Interviewer: The target is a metal-binding protein from Parvibacter caecicola: MELSADLPAQDVDHASFFSNSECPYFPCHEGVESAQFNCLFCYCPLYALGPQCPGSYRYLDNGVKDCSDCLLPHQGEGFAAVVREHWPQVSLLASSAR

The starting design is an 83-residue minibinder: SRELERRYWELVREFNPVLQEGFKGKHIGRISEEDAERLRERAFELAKKYGISVKESASVEYVMLVINDEITNLYLEIEALQQ

Computed backbone of the complex, before any changes:
């Protein structure tokens, strides 16, 4: 993106971006500029996909899925991308807990 | 759609601090069991406040997933109305 921060009042449907600059841990991942760090998926729903997750993860020796270095949901467009590409799969998992 | 957008943003803005306080800047796999249970309780209370159905037996990960599903469904409805 060439003008990523240039249109906040024009970001139509900007339901896809939320920055919580008041969070004392913000930004909690390195590698995304603060102005573009998306907090909408502070908890990433792709975690539920386990090893089928398209993000960056590794399994620790104790079996825990570690996504500490993953930036996929936190890119400025990360929320919309996850929803567009993966929500049908994730929504089925969510439905099992309703 | 004004009501839809209000519900969306209220939920997003209430959920984010619950996650912030629960995670304390850590990845979910690195928080203590005590902190995870506290987070689960807070997330479950939020789901109840918004009328979001979630099993009382659901793990912390799945309570949060259900809330994210609600947020996403609201987003998709908002998107559809803006087309």
């Amino acid at each position: 993106m060439e003008l990523s921060a240039d249109l906040p009042a024009q970001d139509v449907d900007h339901a896809s971006f939320f920055s919580n600059s008041e969070c004392p841990y913000f930004p909690c991942h390195e590698g995304v500029e603060s102005a573009q760090f998306n907090c909408l998926f502070c908890y990433c729903p792709l975690y539920a996909l386990g090893p089928q997750c398209p993000g960056s993860y590794r399994y620790l020796d104790n079996g825990v899925k570690d996504c500490s270095d993953c930036l996929l949901p936190h890119q400025g467009e990360g929320f919309a991308a996850v929803v567009r590409e993966h929500w049908p799969q994730v929504s089925l998992l969510a439905s099992s807990a309703r | 759609s004004r009501e839809l957008e209000r519900r969306y943003w209220e939920l997003v803005r209430e959920f984010n601090p619950v996650l912030q306080e629960g995670f304390k800047g850590k990845h979910i796999g690195r928080i203590s069991e005590e902190d995870a249970e506290r987070l689960r309780e807070r997330a479950f209370e939020l789901a109840k406040k918004y009328g979001i159905s979630v099993k009382e037996s659901a793990s912390v990960e799945y309570v949060m997933l259900v809330i994210n599903d609600e947020i996403t469904n609201l987003y998709l409805e908002i998107e559809a109305l803006q087309q």

How does it sit?

Designer: Its first helix lies against target loops around Phe18 and Tyr43. Binder loops reach target Tyr47, Asp66 and Ala97, and the third helix covers a largely nonpolar surface including target Pro45, Val83 and Trp87. These structures are computed, and every effect reflects a model's assessment of the interface, not a measurement.

Interviewer: The first trial is H27G + I28E. Binder His27 touches target Tyr47, Asp66 and Cys67, while Ile28 meets target Tyr43 and Tyr47.

Designer: The pair is predicted to be neutral, so the start remains the current lead. Gly27 loses steady contact and Glu28 keeps both tyrosines. Neither original side chain seems essential.

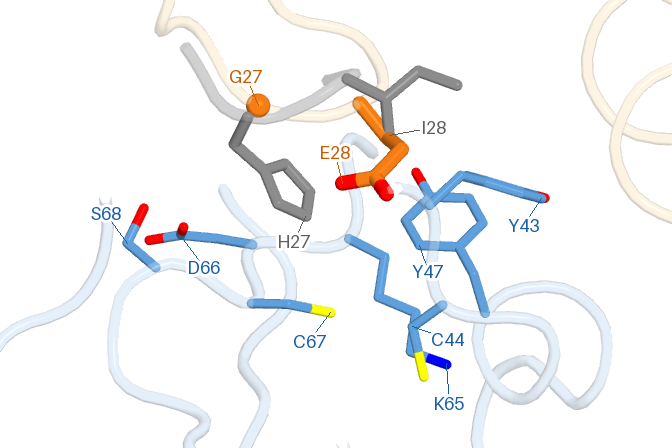
H27G + I28E near target Tyr43, Tyr47 and Cys67, with old side chains gray, new ones orange and target residues blue. Throughout, dashed lines are the polar contacts of just the one model drawn; the text follows the consensus of the predictions, so the two can differ.

Interviewer: What about K24I + V54S? Lys24 grazes target Tyr25, and Val54 grazes target Ala97 and Arg98.

Designer: That is a predicted loss. Ile24 rests on Tyr25 and Ser54 stays peripheral, but binder Gln20 loses its hydrogen bond to target Asn20. The cause is unclear.

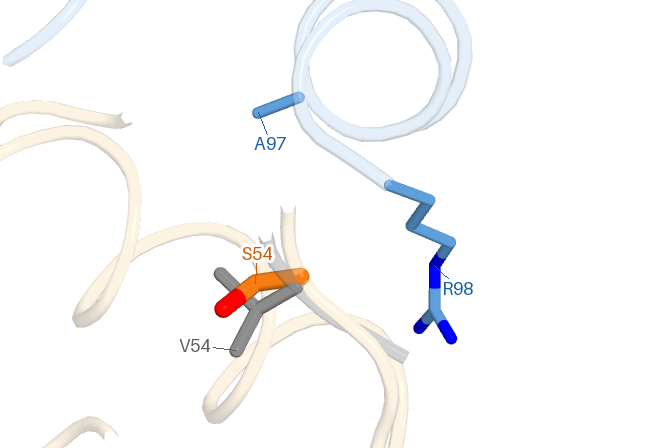
V54S beside target Ala97 and Arg98.

Interviewer: Take F23L + G29A + N68D. Phe23 lies on target Cys42 and Tyr43, and Gly29 brushes target Val64. Asn68 touches target Phe41 and hydrogen-bonds to the Tyr43 backbone.

Designer: The modelled interaction gets stronger, making this the current lead. Leu23 loses contact, Ala29 reaches target Asp66, and Asp68 trades the hydrogen bond for contact with target Pro45. Binder Glu70 also pairs with target Arg98. The added contacts may contribute, but no swap is isolated.

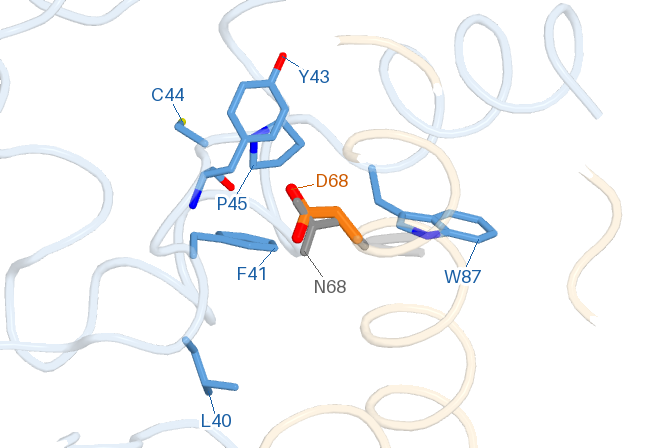
N68D near target Phe41, Tyr43 and Pro45.

Interviewer: And L19F + E61L? Leu19 sits on target Cys42 and Tyr43. Glu61 touches target Tyr47 and bonds to Tyr43 through its backbone.

Designer: Those are expected to hurt badly. Phe19 keeps its partners and Leu61 adds target Ala48, but the binder shifts and the backbone bond disappears. The larger ring may crowd its site.

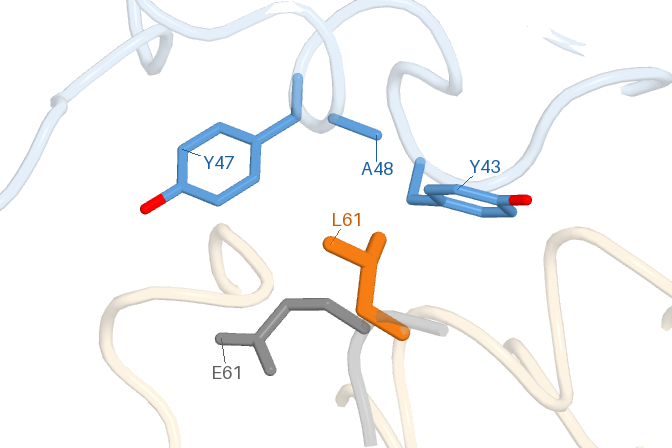
E61L near target Tyr43, Tyr47 and Ala48.

Interviewer: Consider H27L + A29L. His27 spans target Tyr47 and Asp66 through Ser68, while Ala29 touches Asp66.

Designer: A large predicted loss follows. Leu27 keeps only Cys67 and Ser68, Leu29 moves to target Val64, and binder Ile28 and Glu61 leave Tyr47. Leucines may suit this partly polar patch poorly.

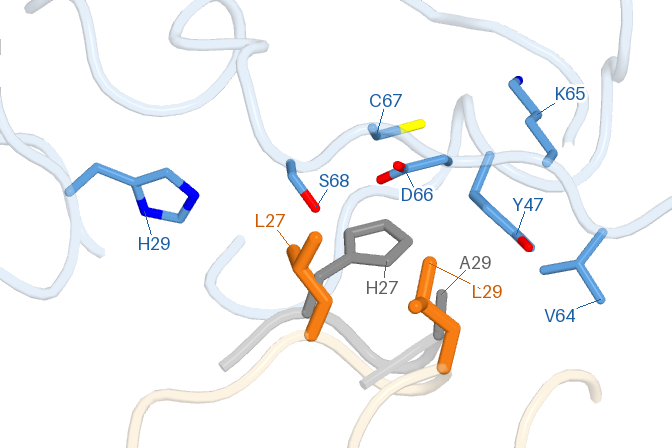
H27L + A29L around target Tyr47, Val64 and Asp66.

Interviewer: How does Q20S + Y62E fare? Gln20 hydrogen-bonds to target Asn20 and touches Cys23, Pro24 and Tyr25. Tyr62 covers target Leu93 and Ala97.

Designer: It is expected to enhance affinity and becomes the current lead. Ser20 only skims those partners, and Glu62 keeps just Ala97. These reduced contacts don't explain the gain.

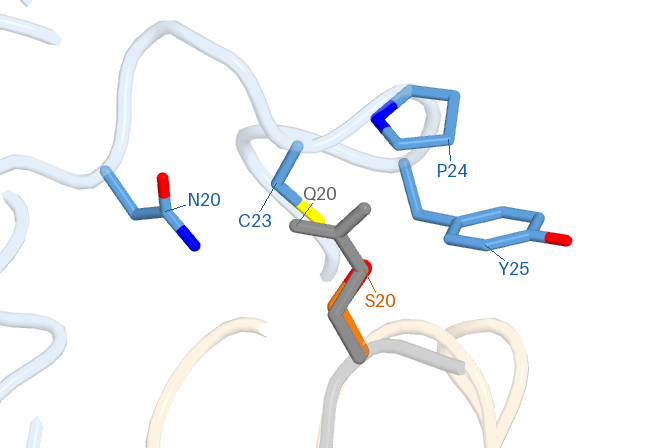
Q20S near target Asn20, Cys23, Pro24 and Tyr25.

Interviewer: Now Y8E + R30A. Tyr8 hydrogen-bonds to the backbone of target Ala15. Arg30 forms a salt bridge with target Asp66, close to the like-charged Arg58.

Designer: The modelled interaction gets much weaker. Glu8 touches Ala15 without the hydrogen bond, and Ala29 and His27 of the binder leave Asp66 as Ala30 loses contact. Either missing polar link could be responsible.

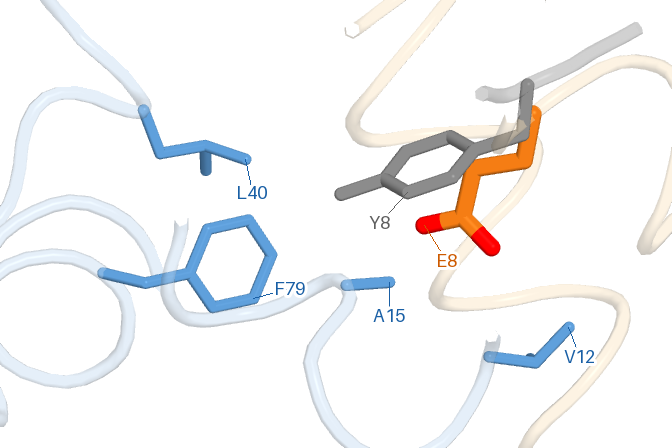
Y8E near target Val12, Ala15 and Leu40.

Interviewer: What happens with P17A + T72G? Pro17 has no steady contact, and Thr72 presses on target Val83 and Trp87.

Designer: This is predicted to be beneficial, and it becomes the current lead. Ala17 stays off the target and Gly72 hardly touches it, but binder Asn73 now hydrogen-bonds to Trp87. Removing threonine may make room, or replacing proline may steady the first helix.

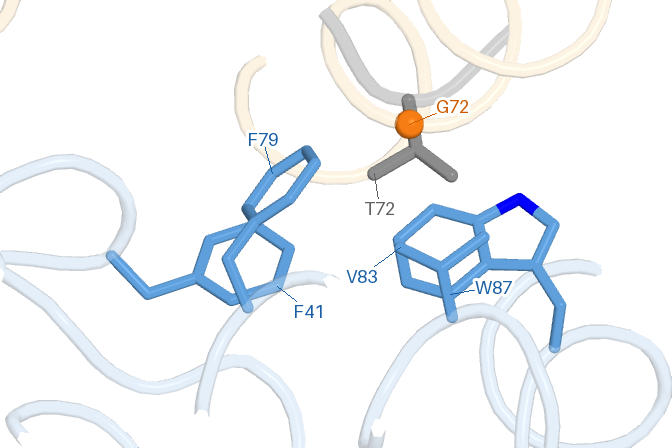
T72G near target Phe79, Val83 and Trp87.

Interviewer: In I28L + E61P, both original residues touch target Tyr47.

Designer: The prediction hardly moves, so the current lead stays. Leu28 merely brushes target Tyr43, while Pro61 keeps Tyr47. That contact apparently needs no negative charge.

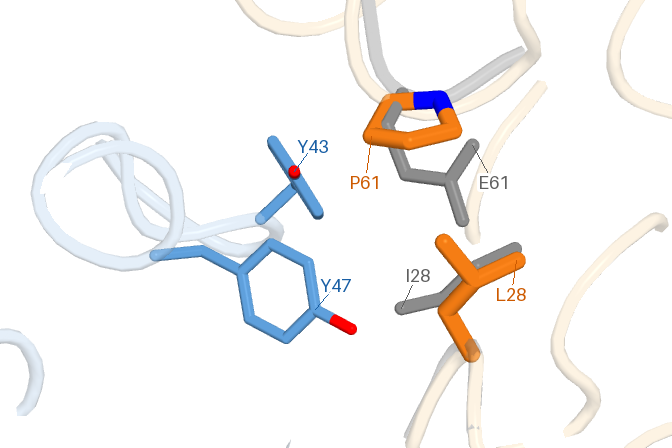
I28L + E61P beside target Tyr43 and Tyr47.

Interviewer: And A29Y + S53Q? Ala29 contacts target Asp66, and Ser53 skims target Arg98.

Designer: No real change is predicted. Tyr29 hydrogen-bonds to Asp66 and the target's Cys67 and Ser68 backbone, and Gln53 settles against Arg98. Binder His27 and Ile28 leave target Tyr47, perhaps offsetting those additions.

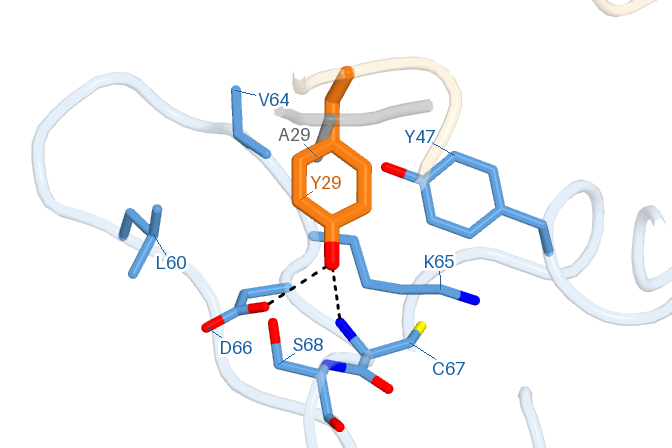
A29Y near target Tyr47, Asp66, Cys67 and Ser68.

Interviewer: Take K24R + Y75F. Lys24 now rests on target Tyr25, and Tyr75 on target Ala15, Ser16, Phe79 and Val83.

Designer: They are predicted to be neutral. Both keep their partners, and Phe75 adds target Val12. The tyrosine's hydroxyl looks dispensable.

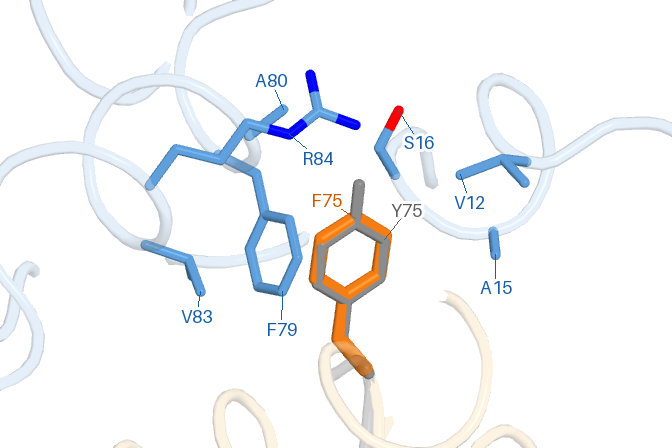
Y75F among target Val12, Ala15, Phe79 and Val83.

Interviewer: What of E62K + Y75W? Glu62 touches target Ala97, and Tyr75 occupies that same site.

Designer: Expected affinity stays about level. Lys62 keeps Ala97, suggesting charge matters little there. Trp75 hydrogen-bonds to the target's His14 backbone and reaches Ala80 and Arg84, so a larger ring fits without evident benefit.

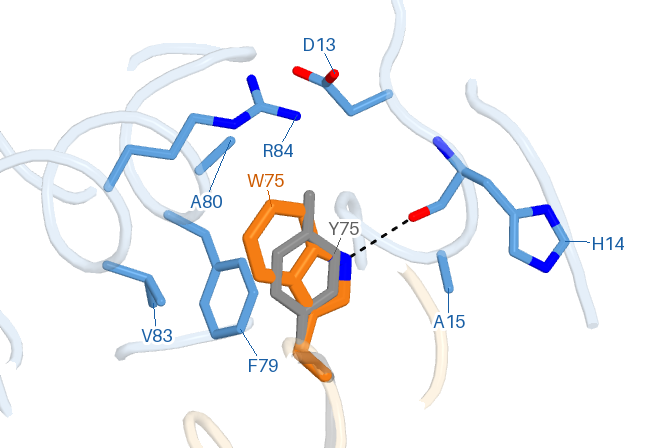
Y75W near target His14, Ala80 and Arg84.

Interviewer: Consider V54T + E61A + D68R. Val54 grazes target Ala97 and Arg98, Glu61 meets target Tyr47, and Asp68 touches target Phe41 and Pro45.

Designer: These are expected to reduce affinity sharply. Thr54 stays peripheral, Ala61 leaves Tyr47, and Arg68 bonds to the target's Leu40 and Tyr43 backbone. Binder Asn16 and Lys55 lose hydrogen bonds to the target backbone, so arginine's bulk may disturb the fit, though the other swaps could too.

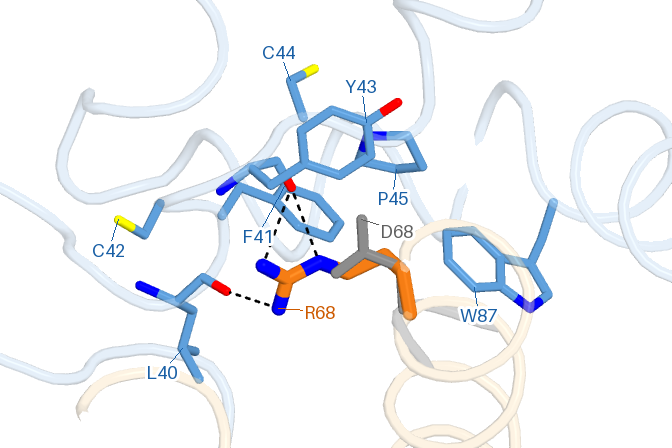
D68R near target Leu40, Phe41, Tyr43 and Pro45.

Interviewer: How about K55Q + D68N? Lys55 hydrogen-bonds to the backbone of target Ser96 and Ala97, and Asp68 sits as before.

Designer: Neither gain nor loss is predicted. Gln55 preserves those bonds, and Asn68 regains its bond to target Tyr43. This suggests Asp68 alone doesn't account for the earlier gain.

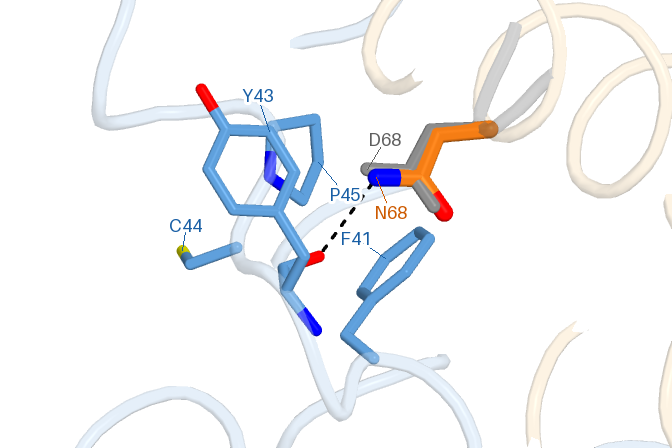
D68N near target Phe41, Tyr43 and Pro45.

Interviewer: Then L19Y + K24L + H27F? Leu19 contacts target Cys42 and Tyr43, Lys24 target Tyr25, and His27 target Tyr47 and Asp66 through Ser68.

Designer: The set is predicted to be strongly deleterious. Tyr19 keeps its partners, Leu24 nearly leaves Tyr25, and Phe27 retains only Ser68. Each swap resembles one from an earlier loss. Since Gly27 is tolerated, nonpolar bulk there may matter more than losing histidine.

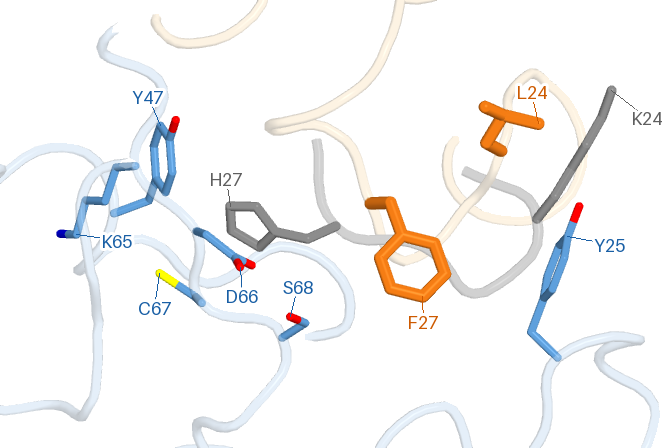
K24L + H27F near target Tyr25, Tyr47 and Ser68.

Interviewer: And K24R + E79T? Lys24 touches target Tyr25, while Glu79 has no lasting contact.

Designer: The modelled interaction is essentially unchanged. Arg24 keeps Tyr25 and Thr79 just brushes target Asp13. Either long, basic side chain seems acceptable at 24.

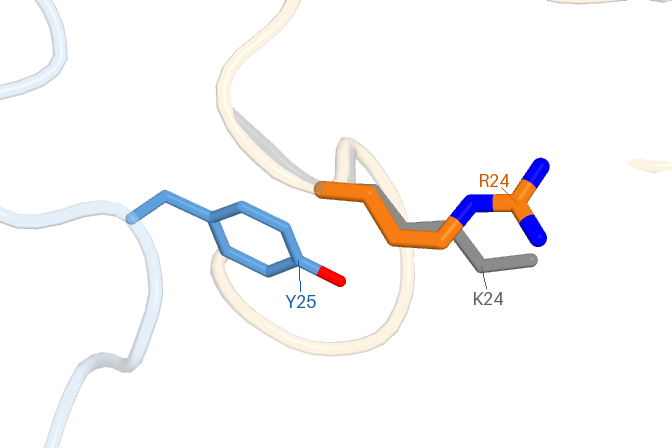
K24R beside target Tyr25.

Interviewer: Which design comes out best?

Designer: The one carrying F23L + G29A + N68D, Q20S + Y62E and P17A + T72G. It shows a large predicted gain over the start, with a confidently modelled interface.

Its sequence is: SRELERRYWELVREFNAVLSEGLKGKHIARISEEDAERLRERAFELAKKYGISVKESASVEEVMLVIDDEIGNLYLEIEALQQ

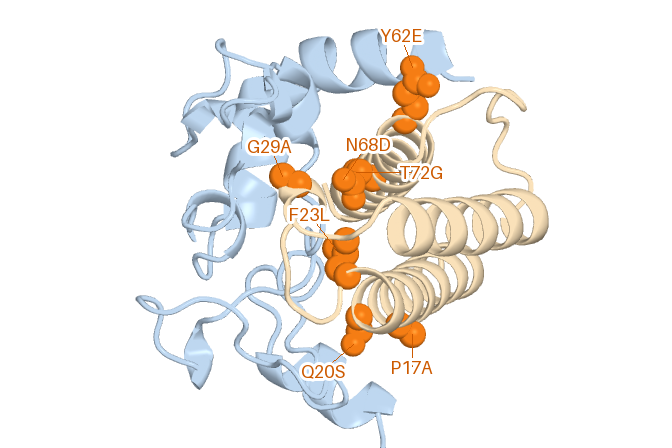
The final complex, with the target pale blue, the binder pale orange and side chains that differ from the start as orange spheres.

Interviewer: What does this target want from a binder?

Designer: The predictions favor nonpolar packing flanked by polar links. Binder Trp9 and Val12 cover target Phe18, Leu19 and Met64 meet target Tyr43, and Leu65, Ile71 and Leu76 lie along the target's helices. Binder Asp69 pairs with target Arg98. Of these, only Leu19 is varied.

They also favor keeping binder Tyr8 for the target's Ala15 backbone and Arg30 for target Asp66. On the binder, the preferred pattern is small residues at 20 and 72, an aromatic ring at 75, lysine or arginine at 24, and aspartate or asparagine at 68. Glutamate or proline suits 61, and lysine or glutamine suits 55.

Avoid rings at 19, bulky nonpolar residues at 24 or 27, and arginine at 68. Leucine at 29, leucine or alanine at 61, and serine or threonine at 54 also appear only in predicted losses. All these preferences are inferred from combined swaps, and extra contacts alone don't guarantee a predicted gain.